# Fitting a minibinder to a helical face of a CRISPR-associated protein

How do you grip a surface that is partly greasy and partly charged? This site, on a bacterial CRISPR-associated protein, centres on a helix where small alanines and a methionine lie among lysine and glutamate side chains. Covering nonpolar atoms is generally favorable, but taking water away from the charges beside them has a cost.

Target sequence: MFINLSNHPFASWSSSQLSAAREYGELQEIAFPNIDPELSKAAVQKEAAACVTMILETYPTENLTVHIMGELTFCYYAVRLLKKAGIRCLASTTERIVEETEDHQKLVRFSFVQFREY

Starting binder, 89 residues: NKMEKVKEKAEELADYLKELGYEVRVRRFDTDINAYVVSVSAPDLKLPNGKPKKVMVILGPEEGAGFFEQFPIPEEIYEKIKKLAKEIQ

The predicted pose of the binder on its target:
């Protein structure tokens, strides 16, 4: 199973990124939580613990992969907890592509390259 | 000590929610932080895989509660959780 816990929902993914994700298993998605910028360290740790506990109680952990990208401190704590549970944690890598238009404007896009382990 | 008070408030929350008709489990969080987990589910709310939707509440000796919600809970319940978390302090 491949769980997308990131700021980038599957609806925004290219077919190549989706195909790469399907090699890990059935796709599932969890909305990335809004992390209040005023939260303390301890509060962010509890938010991460709540999220990871829900994952561990809801899904079989054997061959479970979690793709996680978002607010850095939440991701750090969630990844630590997931890895302690033996869960593979991934992030996406992208290539920044700069293209010029006929109007001499620069267009910047990001193209999926690979998943990278935490 | 403070962890005994965290346990008391987690169990009090669980009793309150069970009286409202929720299924609730309380357990010690056993990894990076000192806390208790209150795992809440409603009988008829399911994920596509057939598992119950959950609300997770994390209570610890430091500020406030941690939440992760797969279904909305009434504001009255949020206020109860905040009150119990404050009483730990």
């Amino acid at each position: 199973m491949f769980i997308n816990l990131s700021n980038h929902p599957f609806a925004s993914w290219s077919s190549s990124q989706l195909s790469a994700a399907r090699e890990y298993g059935e796709l599932q998605e969890i909305a990335f939580p809004n992390i209040d910028p005023e939260l303390s360290k301890a509060a962010v740790q509890k938010e991460a613990a709540a999220c990871v506990t829900m994952i561990l109680e809801t899904y079989p952990t054997e061959n479970l992969t979690v793709h996680i990208m978002g607010e850095l401190t939440f991701c750090y704590y969630a990844v630590r907890l997931l890895k302690k549970a033996g869960i593979r944690c991934l992030a996406s890598t992208t290539e920044r592509i700069v293209e010029e238009t006929e109007d001499h404007q620069k267009l910047v896009r990001f193209s999926f390259v690979q998943f990278r382990e935490y | 000590n403070k962890m005994e008070k965290v346990k008391e408030k987690a169990e009090e929350l669980a009793d309150y929610l069970k009286e409202l008709g929720y299924e609730v489990r309380v357990r010690r969080f056993d990894t990076d932080i000192n806390a208790y987990v209150v795992s809440v589910s409603a009988p008829d709310l399911k994920l596509p895989n057939g598992k119950p939707k959950k609300v997770m509440v994390i209570l610890g000796p430091e500020e406030g509660a941690g939440f992760f919600e797969q279904f909305p809970i009434p504001e009255e319940i949020y206020e109860k959780i905040k009150k119990l978390a404050k009483e730990i302090q």

All structures and binding outcomes here are computed, and none has been checked by experiment. Each design makes one or more replacements in the parent sequence, meaning the best binder so far. Residues on the target are always labelled as such, and all others belong to the binder.

1. Q: How does replacing Thr31 with Leu alter the interaction with the target? A: The predicted interaction is enhanced, and Leu31 joins the parent sequence. Both residues rest against target Leu81 from a binder loop, but leucine offers more nonpolar surface, which probably suits that partner better. Neighbouring Asp32 also gains packing against target Lys84.

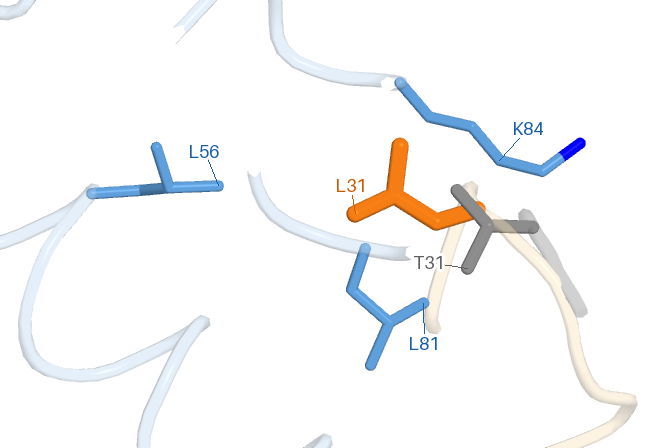
Thr31 to Leu near target Leu56, Leu81 and Lys84, with the old side chain gray, the new one orange and target residues blue. Here and below, any dashes link polar atoms that lie close in one sampled model; the text goes by what most predictions agree on, which may be fewer bonds.

2. Q: Should we expect Ser39 to Gln to boost binding? A: No, expect about the same, so Ser39 stays. On the second strand, serine hydrogen-bonds to target Glu57, which glutamine only grazes. Lys54 loses its salt bridge too, though new contacts with target Thr58 may compensate.

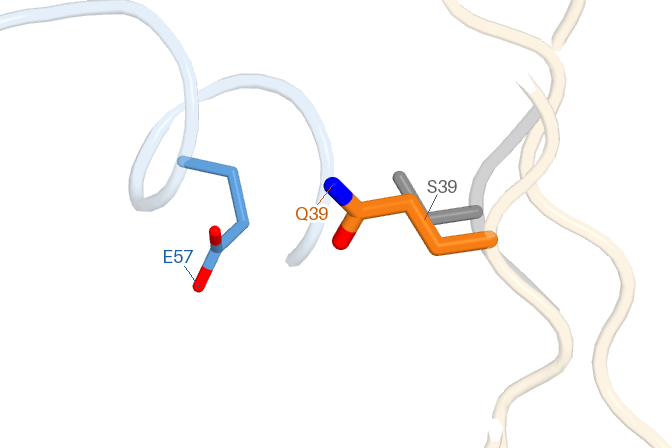
Ser39 to Gln beside target Glu57.

3. Q: Consider Ser39 to Asp. Does it raise, lower or preserve binding? A: It lowers predicted binding sharply and is dropped. The hydrogen bond to target Glu57 goes, and aspartate finds no steady partner. Since neutral glutamine gives up that bond harmlessly, the likely problem is repulsion between two negative charges.

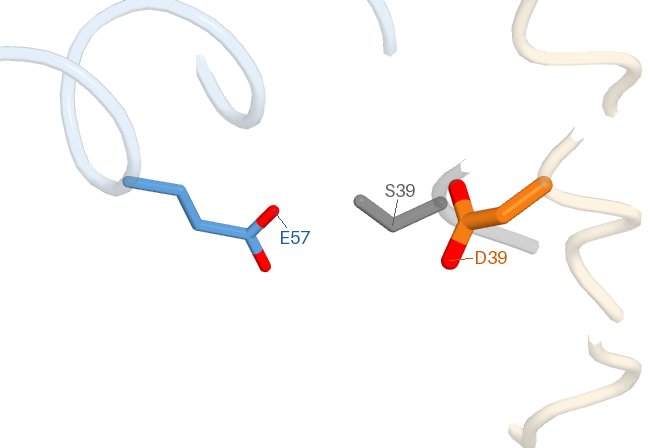
Ser39 to Asp beside target Glu57.

4. Q: Is the Ile58 to Val version a better binder than the parent sequence? A: Yes, it is predicted to be better, and Val58 is carried forward. From the fourth strand, both side chains cover target Lys46, Ala49 and Ala50. The unchanged contacts do not explain the gain, although the smaller valine may fit more comfortably against the helix.

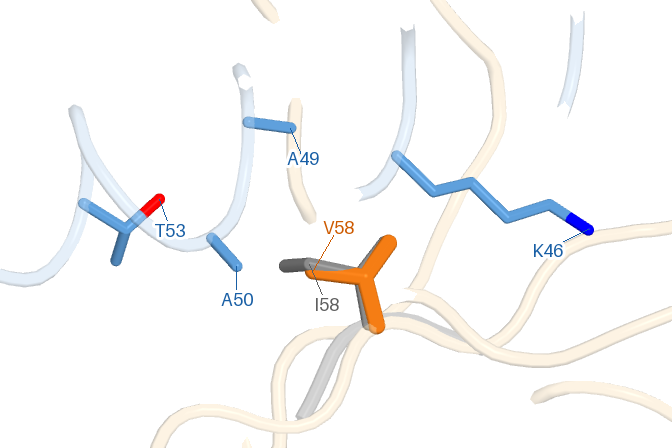
Ile58 to Val with target Lys46, Ala49, Ala50 and Thr53.

5. Q: Is Phe67 to Ile likely to harm binding? A: No, it is predicted to be neutral, and the parent sequence stands. This fifth-strand position hydrogen-bonds to target Glu47 through its backbone, which isoleucine supplies just as phenylalanine does.

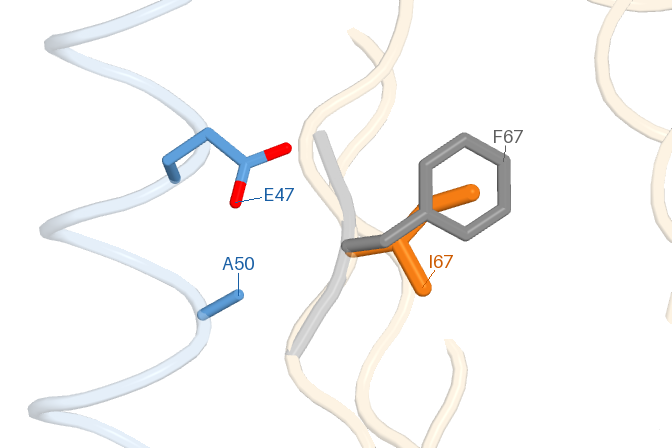
Phe67 to Ile near target Glu47 and Ala50.

6. Q: With Val58 in place, how does Ser39 to Asp alter the interaction? A: The modelled interaction is greatly diminished, so serine remains. Aspartate again loses the hydrogen bond to target Glu57, while the changes elsewhere mostly differ from those in design 3. That repeat strengthens the case for local charge repulsion.

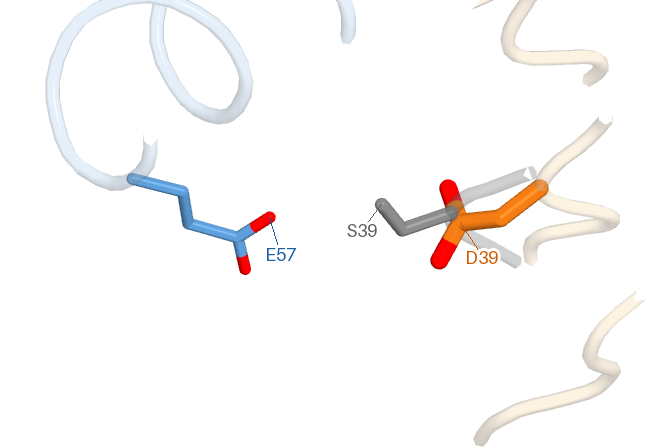
Ser39 to Asp, shown with target Glu57.

7. Q: Should we expect Glu62 to Phe to boost binding? A: No, expect a decline, and Glu62 stays. This loop glutamate lies against target Ala42 while its backbone hydrogen-bonds to target Lys46. Phenylalanine trades both for packing on that lysine, and the backbone bond from Phe67 to target Glu47 also disappears. The ring may be pulling the loop out of position.

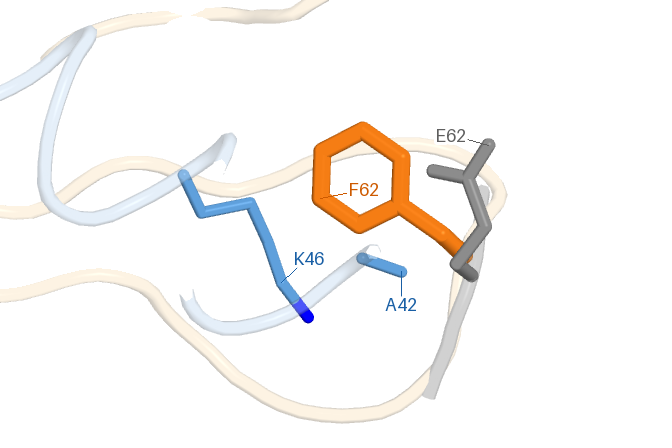
Glu62 to Phe with target Ala42 and Lys46.

8. Q: Consider Met56 to Tyr, Ala65 to Trp, Phe67 to Ile and Tyr78 to Lys together. Do they raise, lower or preserve binding? A: They raise predicted binding, and all four enter the parent sequence. On the fourth strand, Tyr56 keeps methionine's contacts with target Ala50, Thr53 and Met54, adding packing and a hydrogen bond to target Glu57. Trp65 only skims the target, Ile67 retains the backbone bond, and helical position 78 has no steady contact before or after. Tyrosine's ring and hydroxyl plausibly suit this mixed surface, but no replacement can be credited alone.

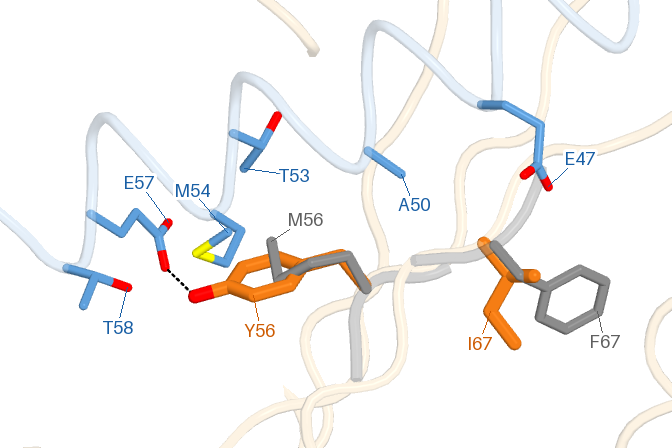
Met56 to Tyr and Phe67 to Ile with target Glu47, Ala50, Thr53, Met54 and Glu57.

9. Q: Does combining Lys54 to Gly, Tyr56 to Arg, Phe68 to Leu and Gln70 to Ile make a better binder? A: No, it is predicted to be far poorer and is set aside. Gly54 loses the salt bridge to target Glu57. Arg56 forms its own, but no longer covers target Thr53. Leu68 and Ile70 keep their predecessors' partners, including target Met54. Losing two aromatic rings and putting flexible glycine in a strand could both contribute.

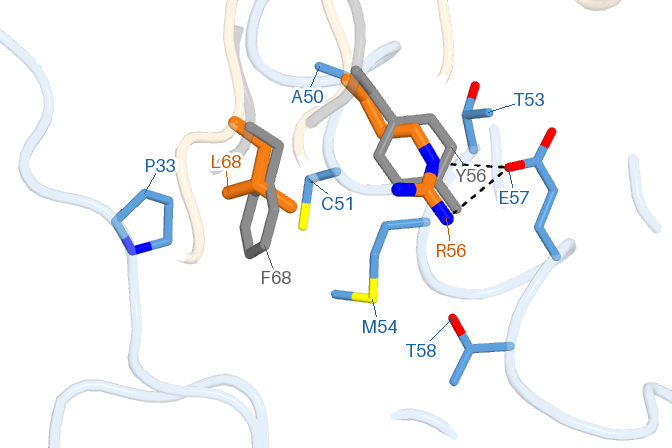
Tyr56 to Arg and Phe68 to Leu with target Ala50, Cys51, Thr53, Met54 and Glu57.

10. Q: Are Arg27 to Ala, Leu47 to Pro, Val58 to Trp and Glu62 to Met likely to harm binding together? A: Yes, the predicted harm is severe, and none is kept. The binder cannot be placed reliably on the target, so its new contacts are unknown. Alanine cannot reproduce Arg27's salt bridge to target Glu57, proline may disrupt the third strand, and tryptophan may overfill valine's space.

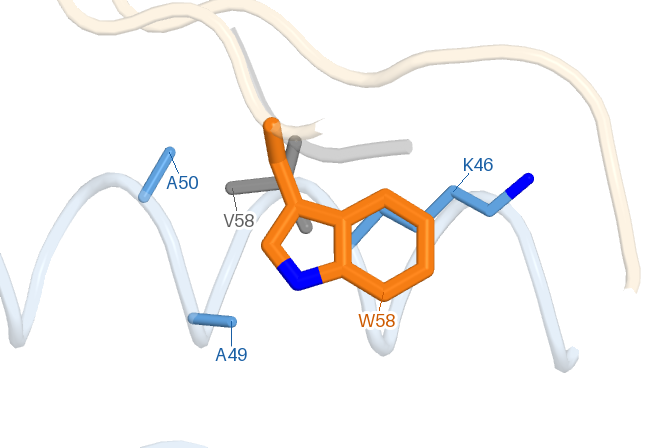
Val58 to Trp with target Lys46, Ala49 and Ala50.

11. Q: How does Gly66 to Ser alter the interaction? A: The computed interaction is greatly diminished, so glycine stays. On the fifth strand, Gly66 just brushes the target helix. Serine presses on target Lys46 and Glu47 and hydrogen-bonds to the lysine's backbone, but Glu62 and Ile67 lose their backbone bonds to those residues. Even a small side chain seems to act as a wedge here.

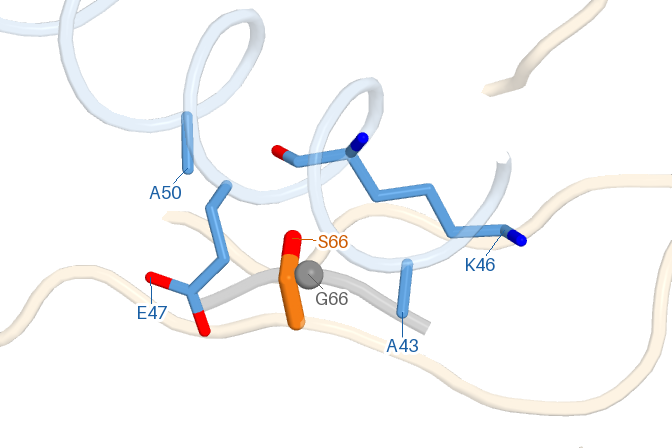
Gly66 to Ser with target Ala43, Lys46, Glu47 and Ala50.

12. Q: Should we expect Phe29 to Val to boost binding? A: No, expect little change, and Phe29 is retained. The loop phenylalanine reaches target Ala49 and Leu81, whereas valine merely grazes target Thr53. Leu31 picks up target Ala49 and Val52, perhaps filling in for the missing ring.

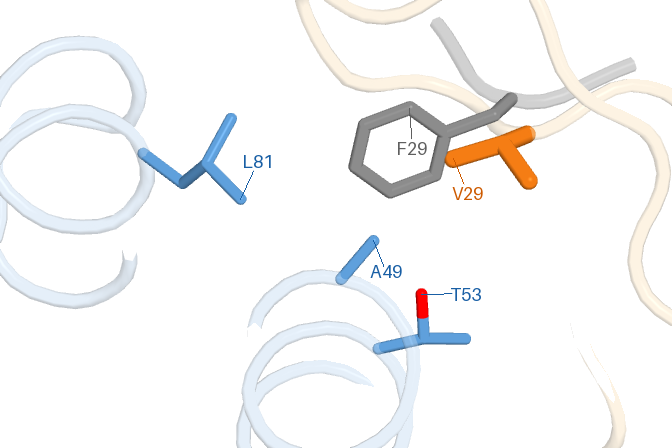
Phe29 to Val near target Ala49, Thr53 and Leu81.

13. Q: Consider Phe68 to Met. Does it raise, lower or preserve binding? A: It preserves predicted binding, leaving the parent sequence as it is. From the fifth strand, methionine covers target Ala50, Cys51 and Met54 as the ring does, and also reaches target Pro33. A long nonpolar chain apparently serves about as well as an aromatic one.

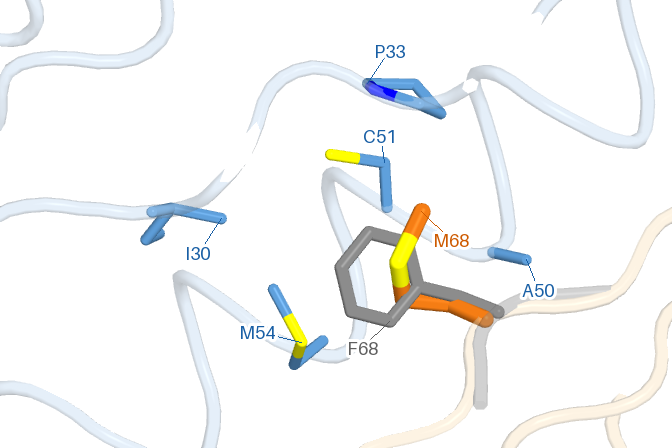
Phe68 to Met with target Pro33, Ala50, Cys51 and Met54.

14. Q: Is the Leu31 to Tyr version a better binder than the parent sequence? A: No, they are predicted to be on par, and leucine stays. Leu31 nestles against target Leu81, Lys84 and Ala85, while tyrosine only skims the first two. New packing by neighbouring Asp32 and Ile33 may make up the difference.

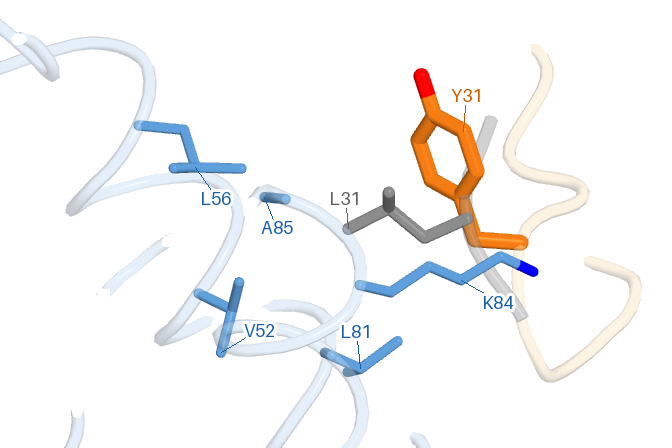
Leu31 to Tyr near target Leu81, Lys84 and Ala85.

15. Q: Is Gln70 to Val likely to harm binding? A: No, the prediction is neutral, and Gln70 remains. Either loop residue leans on target Met54, suggesting that this contact does not need glutamine's amide.

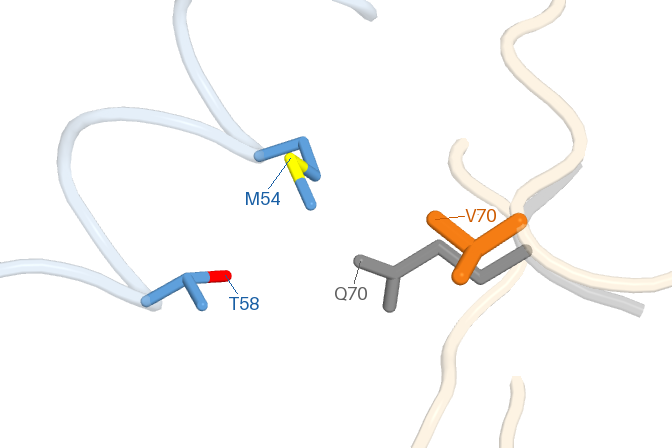
Gln70 to Val beside target Met54 and Thr58.

16. Q: How do Arg27 to Asn, Leu31 to Val, Glu63 to Val and Ile67 to Tyr jointly alter the interaction? A: They leave the predicted interaction essentially unaltered and are not adopted. Position 27 loses its salt bridge to target Glu57, position 63 loses its hydrogen bond to target Ser40, and Val31 holds only target Leu81. The backbone bonds at positions 63 and 67 survive, and a new salt bridge from Asp32 to target Lys84 may help offset the losses.

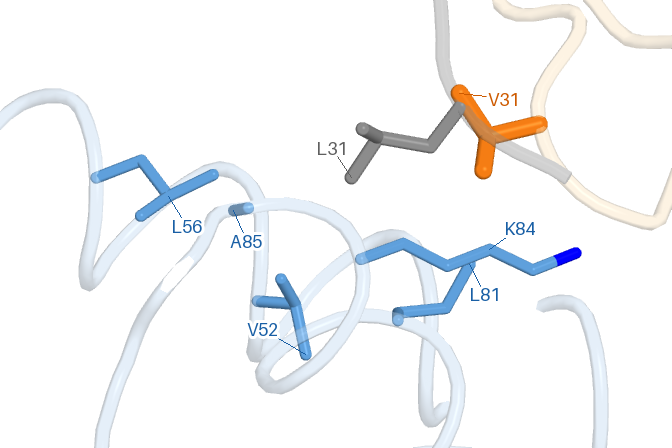
Leu31 to Val near target Leu81, Lys84 and Ala85.

17. Q: Should we expect a boost from Tyr56 to Leu, Glu62 to Lys, Glu63 to Phe and Trp65 to Ile? A: No, expect a steep decline, so the parent sequence holds. Leu56 loses tyrosine's grip on target Glu57, and Phe63 loses the hydrogen bonds to target Ser40 and Lys46. Positions 62 and 65 keep their contacts, although the more positive loop may disfavor that target lysine. The individual effects cannot be separated.

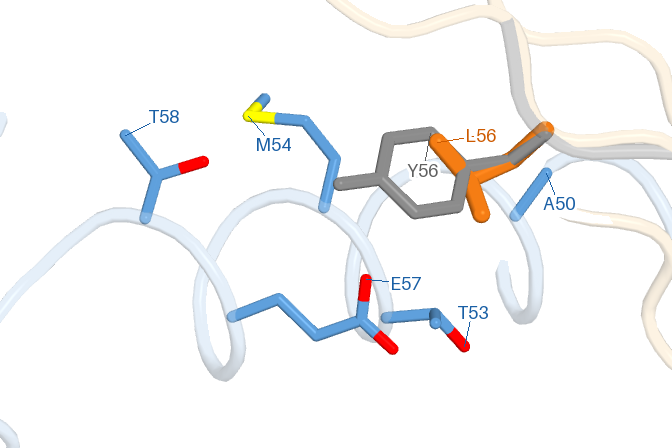
Tyr56 to Leu with target Ala50, Thr53, Met54 and Glu57.

18. Q: Consider Val37 to Asn, Lys54 to Asn, Phe68 to Leu and Gln70 to Ile. Do they raise, lower or preserve binding? A: They lower predicted binding sharply and are discarded. Asn37 settles against target Thr53, and Leu68 and Ile70 keep the existing partners, but Asn54 loses the salt bridge to target Glu57. A new bridge from Arg25 does not rescue the design. Design 9 also removes Lys54 and introduces Leu68 and Ile70, casting suspicion on those changes without isolating one.

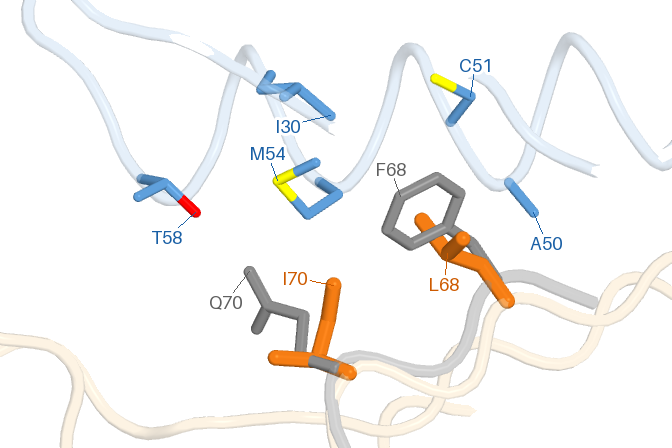
Phe68 to Leu and Gln70 to Ile with target Ala50, Cys51, Met54 and Thr58.

19. Q: Does Lys51 to Gln give a better binder than the parent sequence? A: No, they are on par in the predictions, and Lys51 stays. The loop lysine rests on target Thr58 and hydrogen-bonds to the backbone of target Glu57 and Thr58. Glutamine keeps only the bond to the threonine, so a positive charge seems optional here.

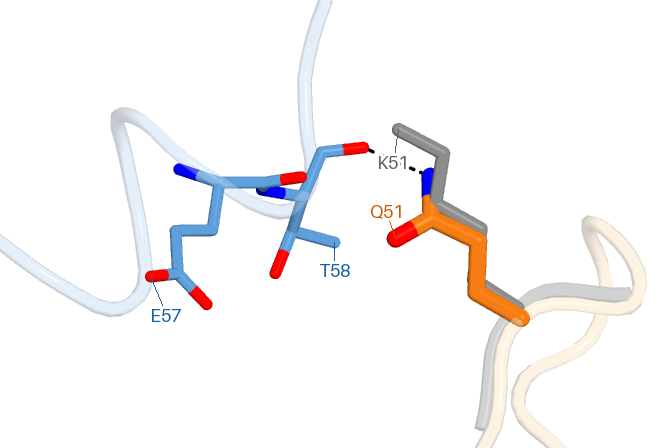
Lys51 to Gln beside target Glu57 and Thr58.

The best overall is design 8, which carries Thr31 to Leu, Met56 to Tyr, Ile58 to Val, Ala65 to Trp, Phe67 to Ile and Tyr78 to Lys. It is predicted to bind far better than the start, and its interface is modelled with confidence.

Final sequence: NKMEKVKEKAEELADYLKELGYEVRVRRFDLDINAYVVSVSAPDLKLPNGKPKKVYVVLGPEEGWGIFEQFPIPEEIKEKIKKLAKEIQ

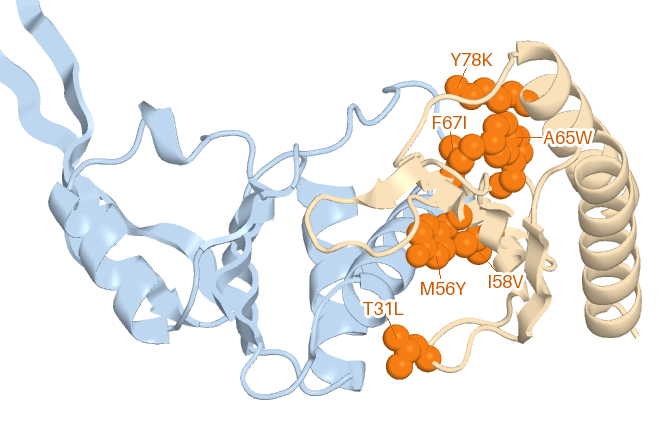
The whole final complex, with the target pale blue, the binder pale orange and side chains that differ from the start as orange spheres.

So what does this target want? The predictions favor close nonpolar coverage of the helix around target Ala50 and Met54. That means compact valine at binder position 58, phenylalanine or methionine at 68, and glycine at 66, where there appears to be little room. Tyrosine at 56 spans this patch and reaches target Glu57, though it is only ever changed alongside other residues. At 31, facing target Leu81, leucine is favored over threonine, and tyrosine is tolerated.

Around that core, the favored designs meet target Glu57 with positive or neutral polar residues, including Lys54 and Ser39. They also keep backbone hydrogen bonds from positions 62, 63 and 67 to target Lys46 and Glu47. Positions 29, 51, 67 and 70 each accept a different side chain with little predicted effect.

The predictions argue against aspartate at 39, serine at 66 and phenylalanine at 62. More tentatively, since the evidence comes from combined replacements, they discourage a bulky residue at 58, removing Lys54 while changing Phe68 and Gln70, and stripping both acidic residues from positions 62 and 63.